Q: What is the target, and where does the antibody sit?

A: It is a Sigma 54 modulation/S30EA-like ribosomal protein from Actinocorallia, possibly a single domain of it. The site is mainly a helix face, with the N-terminal segment and a nearby loop. All structures and binding effects here are computed, and none has been tested experimentally.

Q: The target sequence is: MGPVTVHPGNRITPAMAAHAEARVAELLDGLGEPVLDATVRLSVLPDRGLPRPARARVSVRLRGRRVRAHAQAASPHGAVELMRARLAERLLRLG

The starting antibody Fv is: VH: QVQLQQSGAELMKPGASVKISCKATGYIFTHYALAWVKQRPGHGLEWIGEINPGNGNTNYNEKFKGKATFTADTSSNTAYMQLSSLTSEDSAVYYCARTLSNNRIYKYWGQGTTLTVSS VL: DIQMTQTTSSLSASLGDRVTISCRASQDIDSFLNWYQQKPDGTVKLLIYYASLLRSGVPSRFSGSGSGTDYSLTISNLEQEDIATYFCQQAYSTPVTFGGGTKLEIK

Co-folded model of the target and the binder:
Amino acid sequence: MGPVTVHPGNRITPAMAAHAEARVAELLDGLGEPVLDATVRLSVLPDRGLPRPARARVSVRLRGRRVRAHAQAASPHGAVELMRARLAERLLRLG
Amino acid sequence: QVQLQQSGAELMKPGASVKISCKATGYIFTHYALAWVKQRPGHGLEWIGEINPGNGNTNYNEKFKGKATFTADTSSNTAYMQLSSLTSEDSAVYYCARTLSNNRIYKYWGQGTTLTVSS
Amino acid sequence: DIQMTQTTSSLSASLGDRVTISCRASQDIDSFLNWYQQKPDGTVKLLIYYASLLRSGVPSRFSGSGSGTDYSLTISNLEQEDIATYFCQQAYSTPVTFGGGTKLEIK
Repeated sequence: MGPVTVHPGNRITPAMAAHAEARVAELLDGLGEPVLDATVRLSVLPDRGLPRPARARVSVRLRGRRVRAHAQAASPHGAVELMRARLAERLLRLG
Repeated sequence: QVQLQQSGAELMKPGASVKISCKATGYIFTHYALAWVKQRPGHGLEWIGEINPGNGNTNYNEKFKGKATFTADTSSNTAYMQLSSLTSEDSAVYYCARTLSNNRIYKYWGQGTTLTVSS
Repeated sequence: DIQMTQTTSSLSASLGDRVTISCRASQDIDSFLNWYQQKPDGTVKLLIYYASLLRSGVPSRFSGSGSGTDYSLTISNLEQEDIATYFCQQAYSTPVTFGGGTKLEIK
């Protein structure tokens, strides 16, 4: 239930998944058109000194179209925020 | 524009029942839970419980079991709370509130419905 | 049930001040803590969710902080429109519970 489903991957705590769900839901709630569903995938790459090991991806289904965004960052929180910003930008281009 | 429009003020006698409505517009009604919240003057906010309009499931605060009954009508996008066996302790403002997502963050609130129970 | 305590029920401050409203949970609620503003006319608005995240459209002079059992709402550069009662609410478990509220008045 609810339009936003988070699929937590490797190294994602339940609290981080709840944070991601709330941040994406708040953005989508402001659209003024129905969101049919949205799926967020969030994970952290397992090893390394990589500077941006966290990934966030979103796919949003609207009536007649689908919008996607993704981001990588140093932390899951940062990846979610950057992905959310990119999602917002792409939603603004529609209309 | 998400909007929750509640029914008007009620003046009731002890022992009666009342049904308060909350009409939802601007979103897919079955995608979000609705909560009911009680506020007495000088008291804080009390969560009465919630309903999932998509499947009719309810979760009541134990304090309000037997007092409050929730229903939802998906054809009219309207949630209802019935309060039974009214006493002066039921005099309050009652709010409906919609969740942000599958969570208990209440982003949208109705305007409130004042219930006065007087002998 | 998780009890939410706002020990200050009323607070008086001047325009331009910085005020902090405290909220304590009877157990760790893992930052599942929201803040609401209720205007004198009864209108309720979500301000802050998940302890520190600002709802879109809420002025940046509002901020939230805390973790575990102790949380706070800070309002900087106080304005006339901030006259309201502020409630915290835990979203950790049911029944959902609210703090008793802190009424903010401008001198």

How are residues named?

A: Numbering is sequential along each chain. Antibody residues carry VH or VL; all others are the target's.

Q: In the first round, is VH Ser101Asn likely to strengthen binding? This CDR-H3 serine touches and hydrogen-bonds to Glu21.

A: Yes, likely, and it becomes the running best. Asparagine keeps that bond, adds one to Val4's backbone and packs against Gly2, Val4 and Ala25. Neighbouring VH Asn102 and VH Asn103 gain hydrogen bonds, though VL Tyr49 loses its bond to Glu26. The longer amide seems to bridge the helix and N-terminal segment.

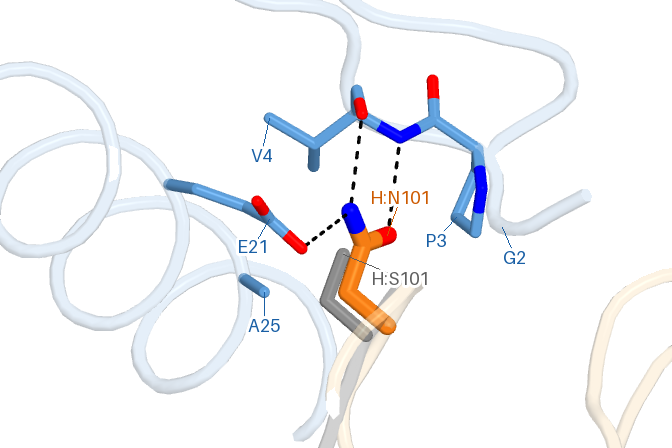
VH Ser101Asn beside Gly2, Val4, Glu21 and Ala25, with the old side chain gray, the new one orange and target residues blue. These views use one predicted model apiece and draw its polar contacts as dashes; the text follows the consensus of the predictions, so the two can differ.

Q: Does VH Asn101Asp with VL Phe32His improve predicted binding, or is it a liability? The asparagine bonds to Val4 and Glu21; the phenylalanine rests on Ala18.

A: It's a large predicted liability, with no reliable pose. Aspartate cannot donate the amide's hydrogen bonds and may repel Glu21, though the histidine could contribute.

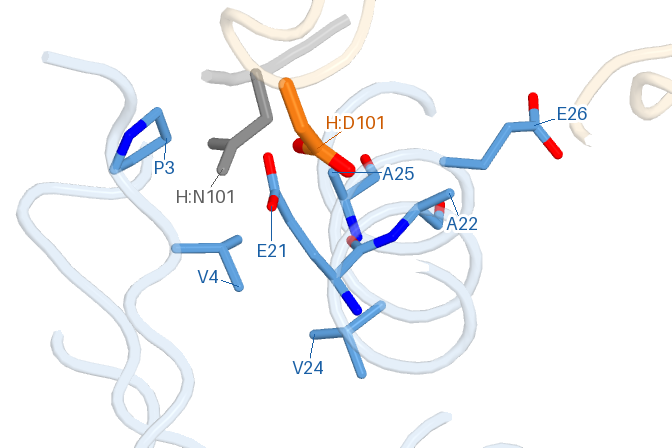
VH Asn101Asp overlaid on the earlier pose, near Val4, Glu21 and Ala25.

Q: Do VH Lys107His and VL Ser56Asn reduce the binder's affinity? The lysine forms salt bridges with Glu26 and Asp29; the serine's backbone bonds to Glu26.

A: No, predicted affinity stays about level, so the running best stands. Histidine hydrogen-bonds to Asp29, and the backbone bond survives. VL Tyr49 regains its Glu26 bond while VH Tyr108 loses one to Asp29. The salt bridges look replaceable here.

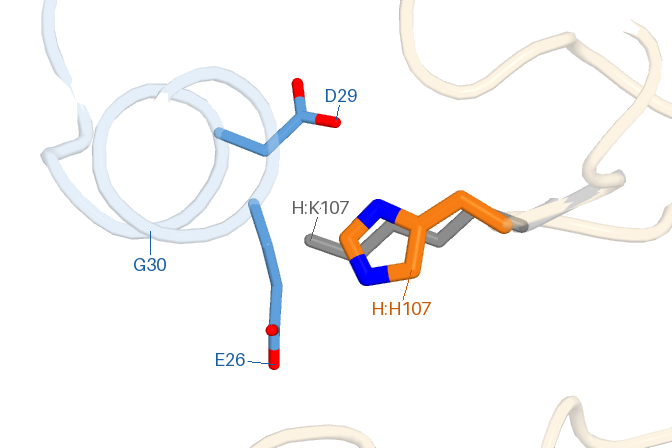
VH Lys107His near Glu26 and Asp29.

Q: Do VH His31Lys, VL Asp30Ser and VL Tyr50His reduce binding? The histidine touches Pro3 and pairs backbones with Gly2, the aspartate grazes Ala15, and the tyrosine touches Ala15 and His19, bonding to Ala15's backbone.

A: No, predicted binding increases, and all three carry forward. Lysine bonds to Leu36's backbone instead, serine makes no lasting contact, and the new histidine keeps the Ala15 bond and His19 contact. These contacts don't clearly explain the gain.

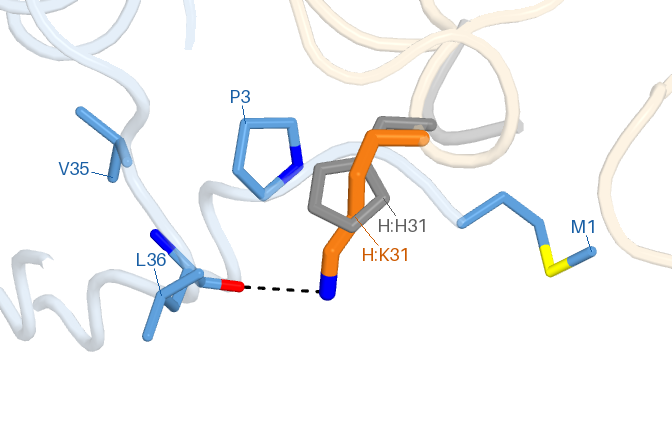
VH His31Lys near Pro3 and Leu36.

Q: Are VH Leu100Pro, VH Asn102Ser and VL Tyr49Glu likely to strengthen binding? The leucine lies on Ala22, Ala25 and Glu26, and the asparagine bonds to Met1's backbone. The tyrosine covers Ala22, Arg23 and Glu26, bonding to Arg23.

A: No, they probably weaken it greatly, and no convincing complex emerges. Proline may distort CDR-H3, serine has less reach, and glutamate brings negative charge near Glu26.

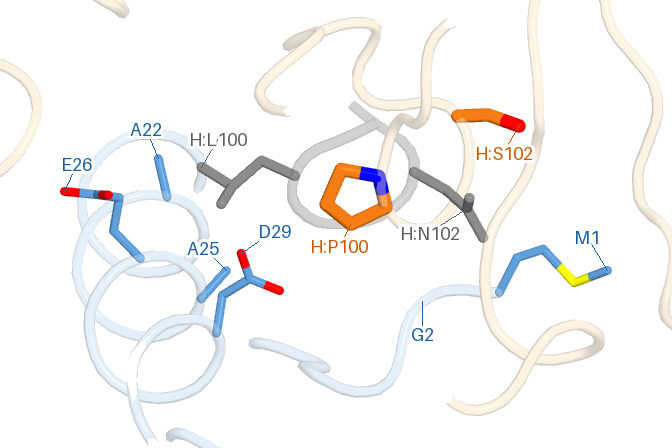
VH Leu100Pro and VH Asn102Ser overlaid on the earlier pose, near Met1, Ala22, Ala25 and Glu26.

Q: Do VH Arg98Gly and VL Leu53His help, or are they a liability? The arginine forms a salt bridge with Asp29; the leucine sits against His19 and Arg23.

A: They're a severe predicted liability, leaving the pose uncertain. Glycine cannot pair with Asp29, and histidine is more polar than leucine; either could matter.

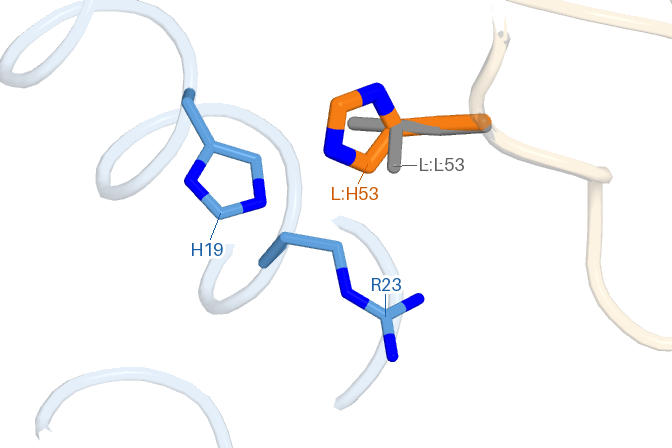
VL Leu53His overlaid on the earlier pose, near His19 and Arg23.

Q: Do VH Lys31Phe, VH Tyr32Pro and VH Arg98His reduce affinity? The old residues meet Leu36's backbone, Pro3 and Asp29, respectively.

A: Yes, predicted affinity falls sharply, without a dependable pose. Proline may bend CDR-H1, and the shorter, mostly neutral histidine is a poor substitute in a salt bridge. The individual effects can't be separated.

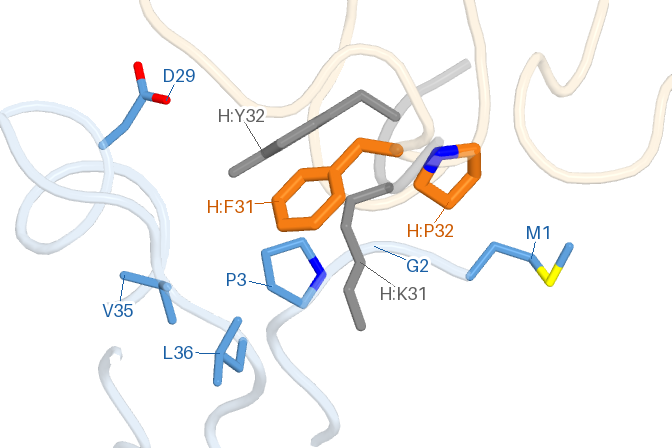
VH Lys31Phe and VH Tyr32Pro overlaid on the earlier pose, near Pro3, Asp29 and Leu36.

Q: Do VH Asn103Arg and VL Ser56Tyr reduce binding? The asparagine hydrogen-bonds to Glu21, and the serine's backbone to Glu26.

A: No, predicted binding holds, and the running best is unchanged. Arginine touches Ala18 and forms a salt bridge with Glu21, while tyrosine keeps the backbone bond. VL His50 loses hold of Ala15 and His19, perhaps cancelling any gain.

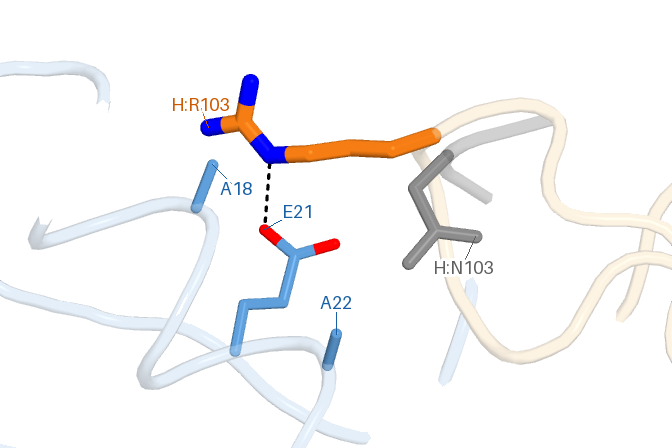
VH Asn103Arg near Ala18 and Glu21.

Q: Are VH Asn55Met, VH Arg98Asn and VH Asn101Trp likely to strengthen binding? The first has no steady contact, the second pairs with Asp29, and the third links Val4 to Glu21.

A: No, they probably weaken it severely; the antibody cannot be placed with confidence. The charge facing Asp29 is gone, and tryptophan may crowd the asparagine's niche.

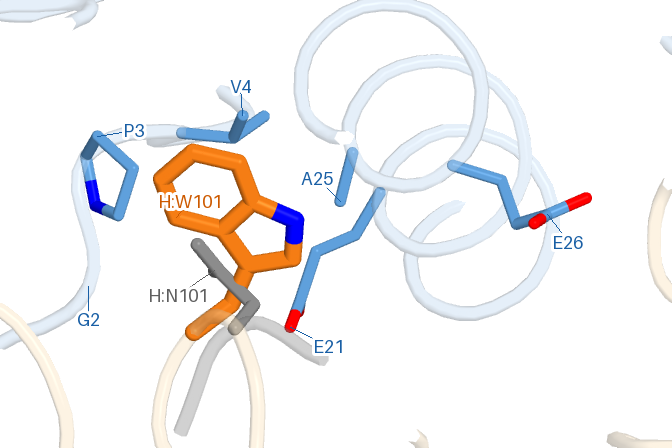
VH Asn101Trp overlaid on the earlier pose, near Val4, Glu21 and Ala25.

Q: Do VH Asn101Ile, VL Leu53Gln and VL Ser56Asn improve binding, or are they a liability? The old residues meet Val4 and Glu21, His19 and Arg23, and Glu26, respectively.

A: They're a major predicted liability, with no trustworthy pose. VL Ser56Asn was tolerated earlier, so suspicion falls on isoleucine, whose side chain cannot hydrogen-bond, and glutamine, which replaces a nonpolar contact.

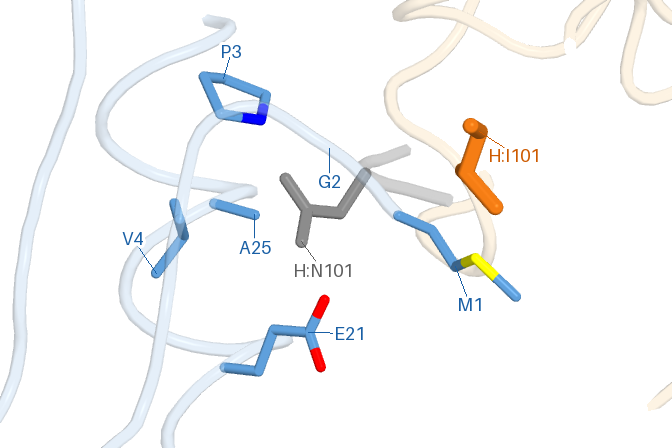
VH Asn101Ile near Val4, Glu21 and Ala25.

Q: Does VL Tyr49Glu alone reduce affinity? This framework tyrosine lies across Ala22, Arg23 and Glu26.

A: Yes, it greatly reduces predicted affinity, and no credible pose remains. Lost ring packing and repulsion from Glu26 plausibly outweigh any attraction to Arg23. This substitution could by itself account for the fifth round's loss.

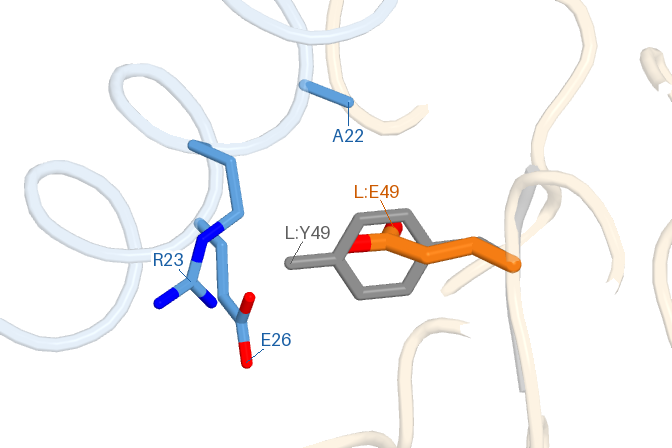
VL Tyr49Glu near Ala22, Arg23 and Glu26.

Q: Do VH Lys31Phe and VL Leu53Phe reduce binding? The lysine bonds to Leu36's backbone; the leucine touches His19 and Arg23.

A: No, predicted binding increases, making this the running best. VH Phe31 packs against Pro3 and Leu36 and restores the backbone bond with Gly2, while VL Phe53 keeps leucine's partners. VL Ser56 adds a bond to Glu26, and VL His50 loses its Ala15 bond. Either ring may improve packing, and the seventh round's loss now seems due to its other substitutions.

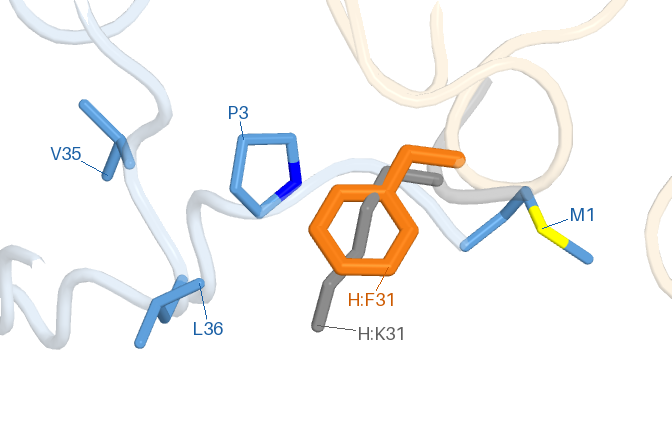
VH Lys31Phe near Pro3 and Leu36.

Q: Are VH Ile28Leu, VL Tyr49Asn and VL Arg55Thr likely to strengthen binding? The isoleucine touches Pro34, the tyrosine spans Ala22, Arg23 and Glu26, and the arginine skims Glu26.

A: No, they probably weaken it greatly. Leucine and threonine keep similar contacts, but asparagine only brushes Ala22. VH Leu100 also slips from Asp29, and VL Phe32 from Ala15. Losing the tyrosine ring is the likeliest cause.

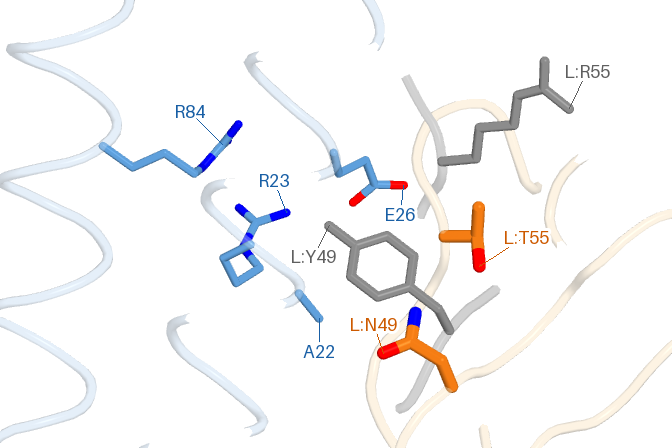
VL Tyr49Asn and VL Arg55Thr near Ala22, Arg23 and Glu26.

Q: Does VH Ile105Leu improve binding, or is it a liability? The isoleucine hardly reaches Ala22.

A: It's a predicted liability. Leucine makes the same faint contact, while VH Ile28 loses Pro34. The local contacts don't explain this; the different branching might shift CDR-H3.

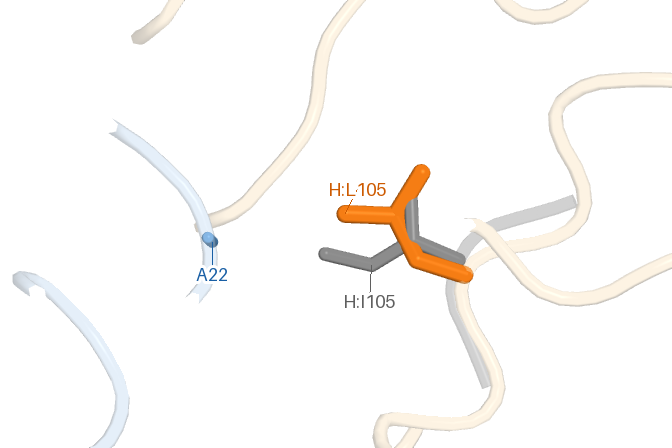
VH Ile105Leu near Ala22.

Q: Do VH Phe31Leu and VH Arg98Leu reduce affinity? The phenylalanine meets Gly2, Pro3 and Leu36; the arginine pairs with Asp29.

A: Yes, predicted affinity drops steeply, with no settled pose. VH position 31 has accommodated quite different residues, so the missing salt bridge is the stronger suspect.

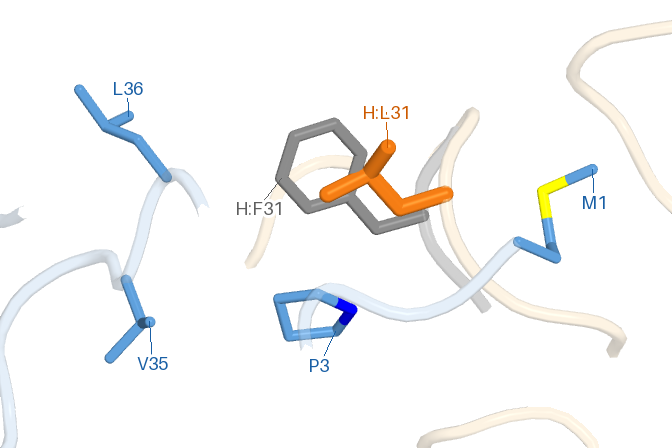
VH Phe31Leu overlaid on the earlier pose, near Pro3 and Leu36.

Q: Do VH Asn101Tyr, VH Tyr108Asn and VL Phe53Asn reduce binding? The asparagine bonds to Val4 and Glu21, the tyrosine to Asp29, and the phenylalanine rests on His19 and Arg23.

A: Yes, predicted binding is far weaker, and the pose is unresolved. A bulky ring enters a seemingly tight niche, while rings elsewhere give way to small amides; any could contribute.

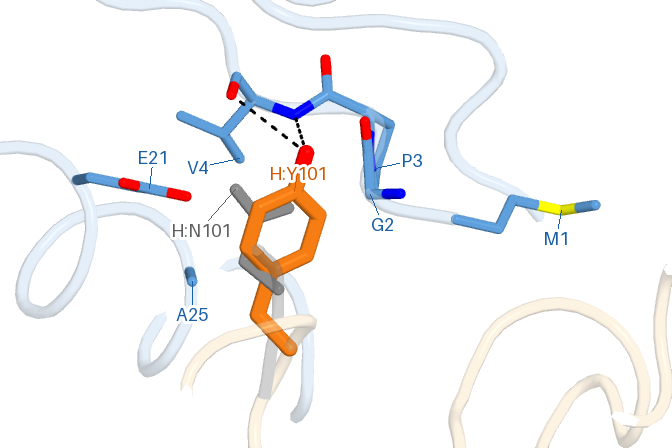
VH Asn101Tyr near Val4, Glu21 and Ala25.

Q: Which design is best overall?

A: The twelfth round's, carrying VH His31Phe, VH Ser101Asn, VL Asp30Ser, VL Tyr50His and VL Leu53Phe relative to the start. Its predicted binding is far better, with a confidently modelled interface.

Its sequence is: VH: QVQLQQSGAELMKPGASVKISCKATGYIFTFYALAWVKQRPGHGLEWIGEINPGNGNTNYNEKFKGKATFTADTSSNTAYMQLSSLTSEDSAVYYCARTLNNNRIYKYWGQGTTLTVSS VL: DIQMTQTTSSLSASLGDRVTISCRASQDISSFLNWYQQKPDGTVKLLIYHASFLRSGVPSRFSGSGSGTDYSLTISNLEQEDIATYFCQQAYSTPVTFGGGTKLEIK

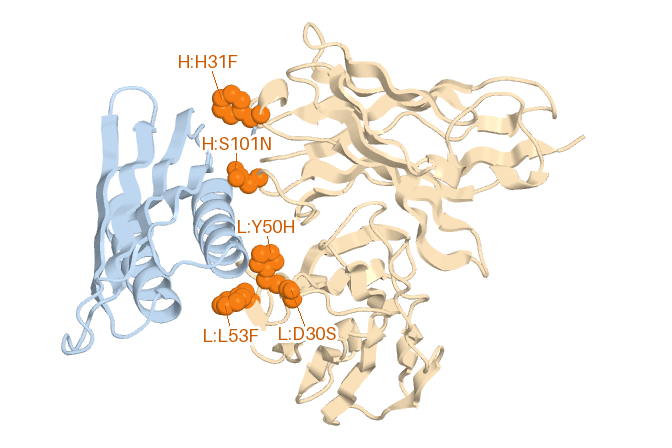
The final complex, with the target pale blue, the binder pale orange and side chains differing from the start as orange spheres.

Q: What does this target want from a binder?

A: The predictions favor a compact, neutral amide at VH 101, linking Glu21 to Val4's backbone, and tyrosine at VL 49, across Ala22, Arg23 and Glu26. They also favor arginine at VH 98 opposite Asp29, although it was only ever replaced alongside other residues.

Phenylalanines are favored as a pair, at VH 31 against Pro3 and Leu36 and at VL 53 against His19 and Arg23. VH Leu100 and VH Tyr108 add packing around Asp29, and VH 105 prefers isoleucine to leucine. VL 56, which bonds through its backbone, appears tolerant, as do VH 103 and VH 107, where an extra salt bridge brings no evident advantage.

The predictions argue against acidic residues near Glu21 or Glu26 and, on evidence from combined substitutions, against bulky or nonpolar residues at VH 101, polar ones at VL 53, and prolines at VH 32 or VH 100.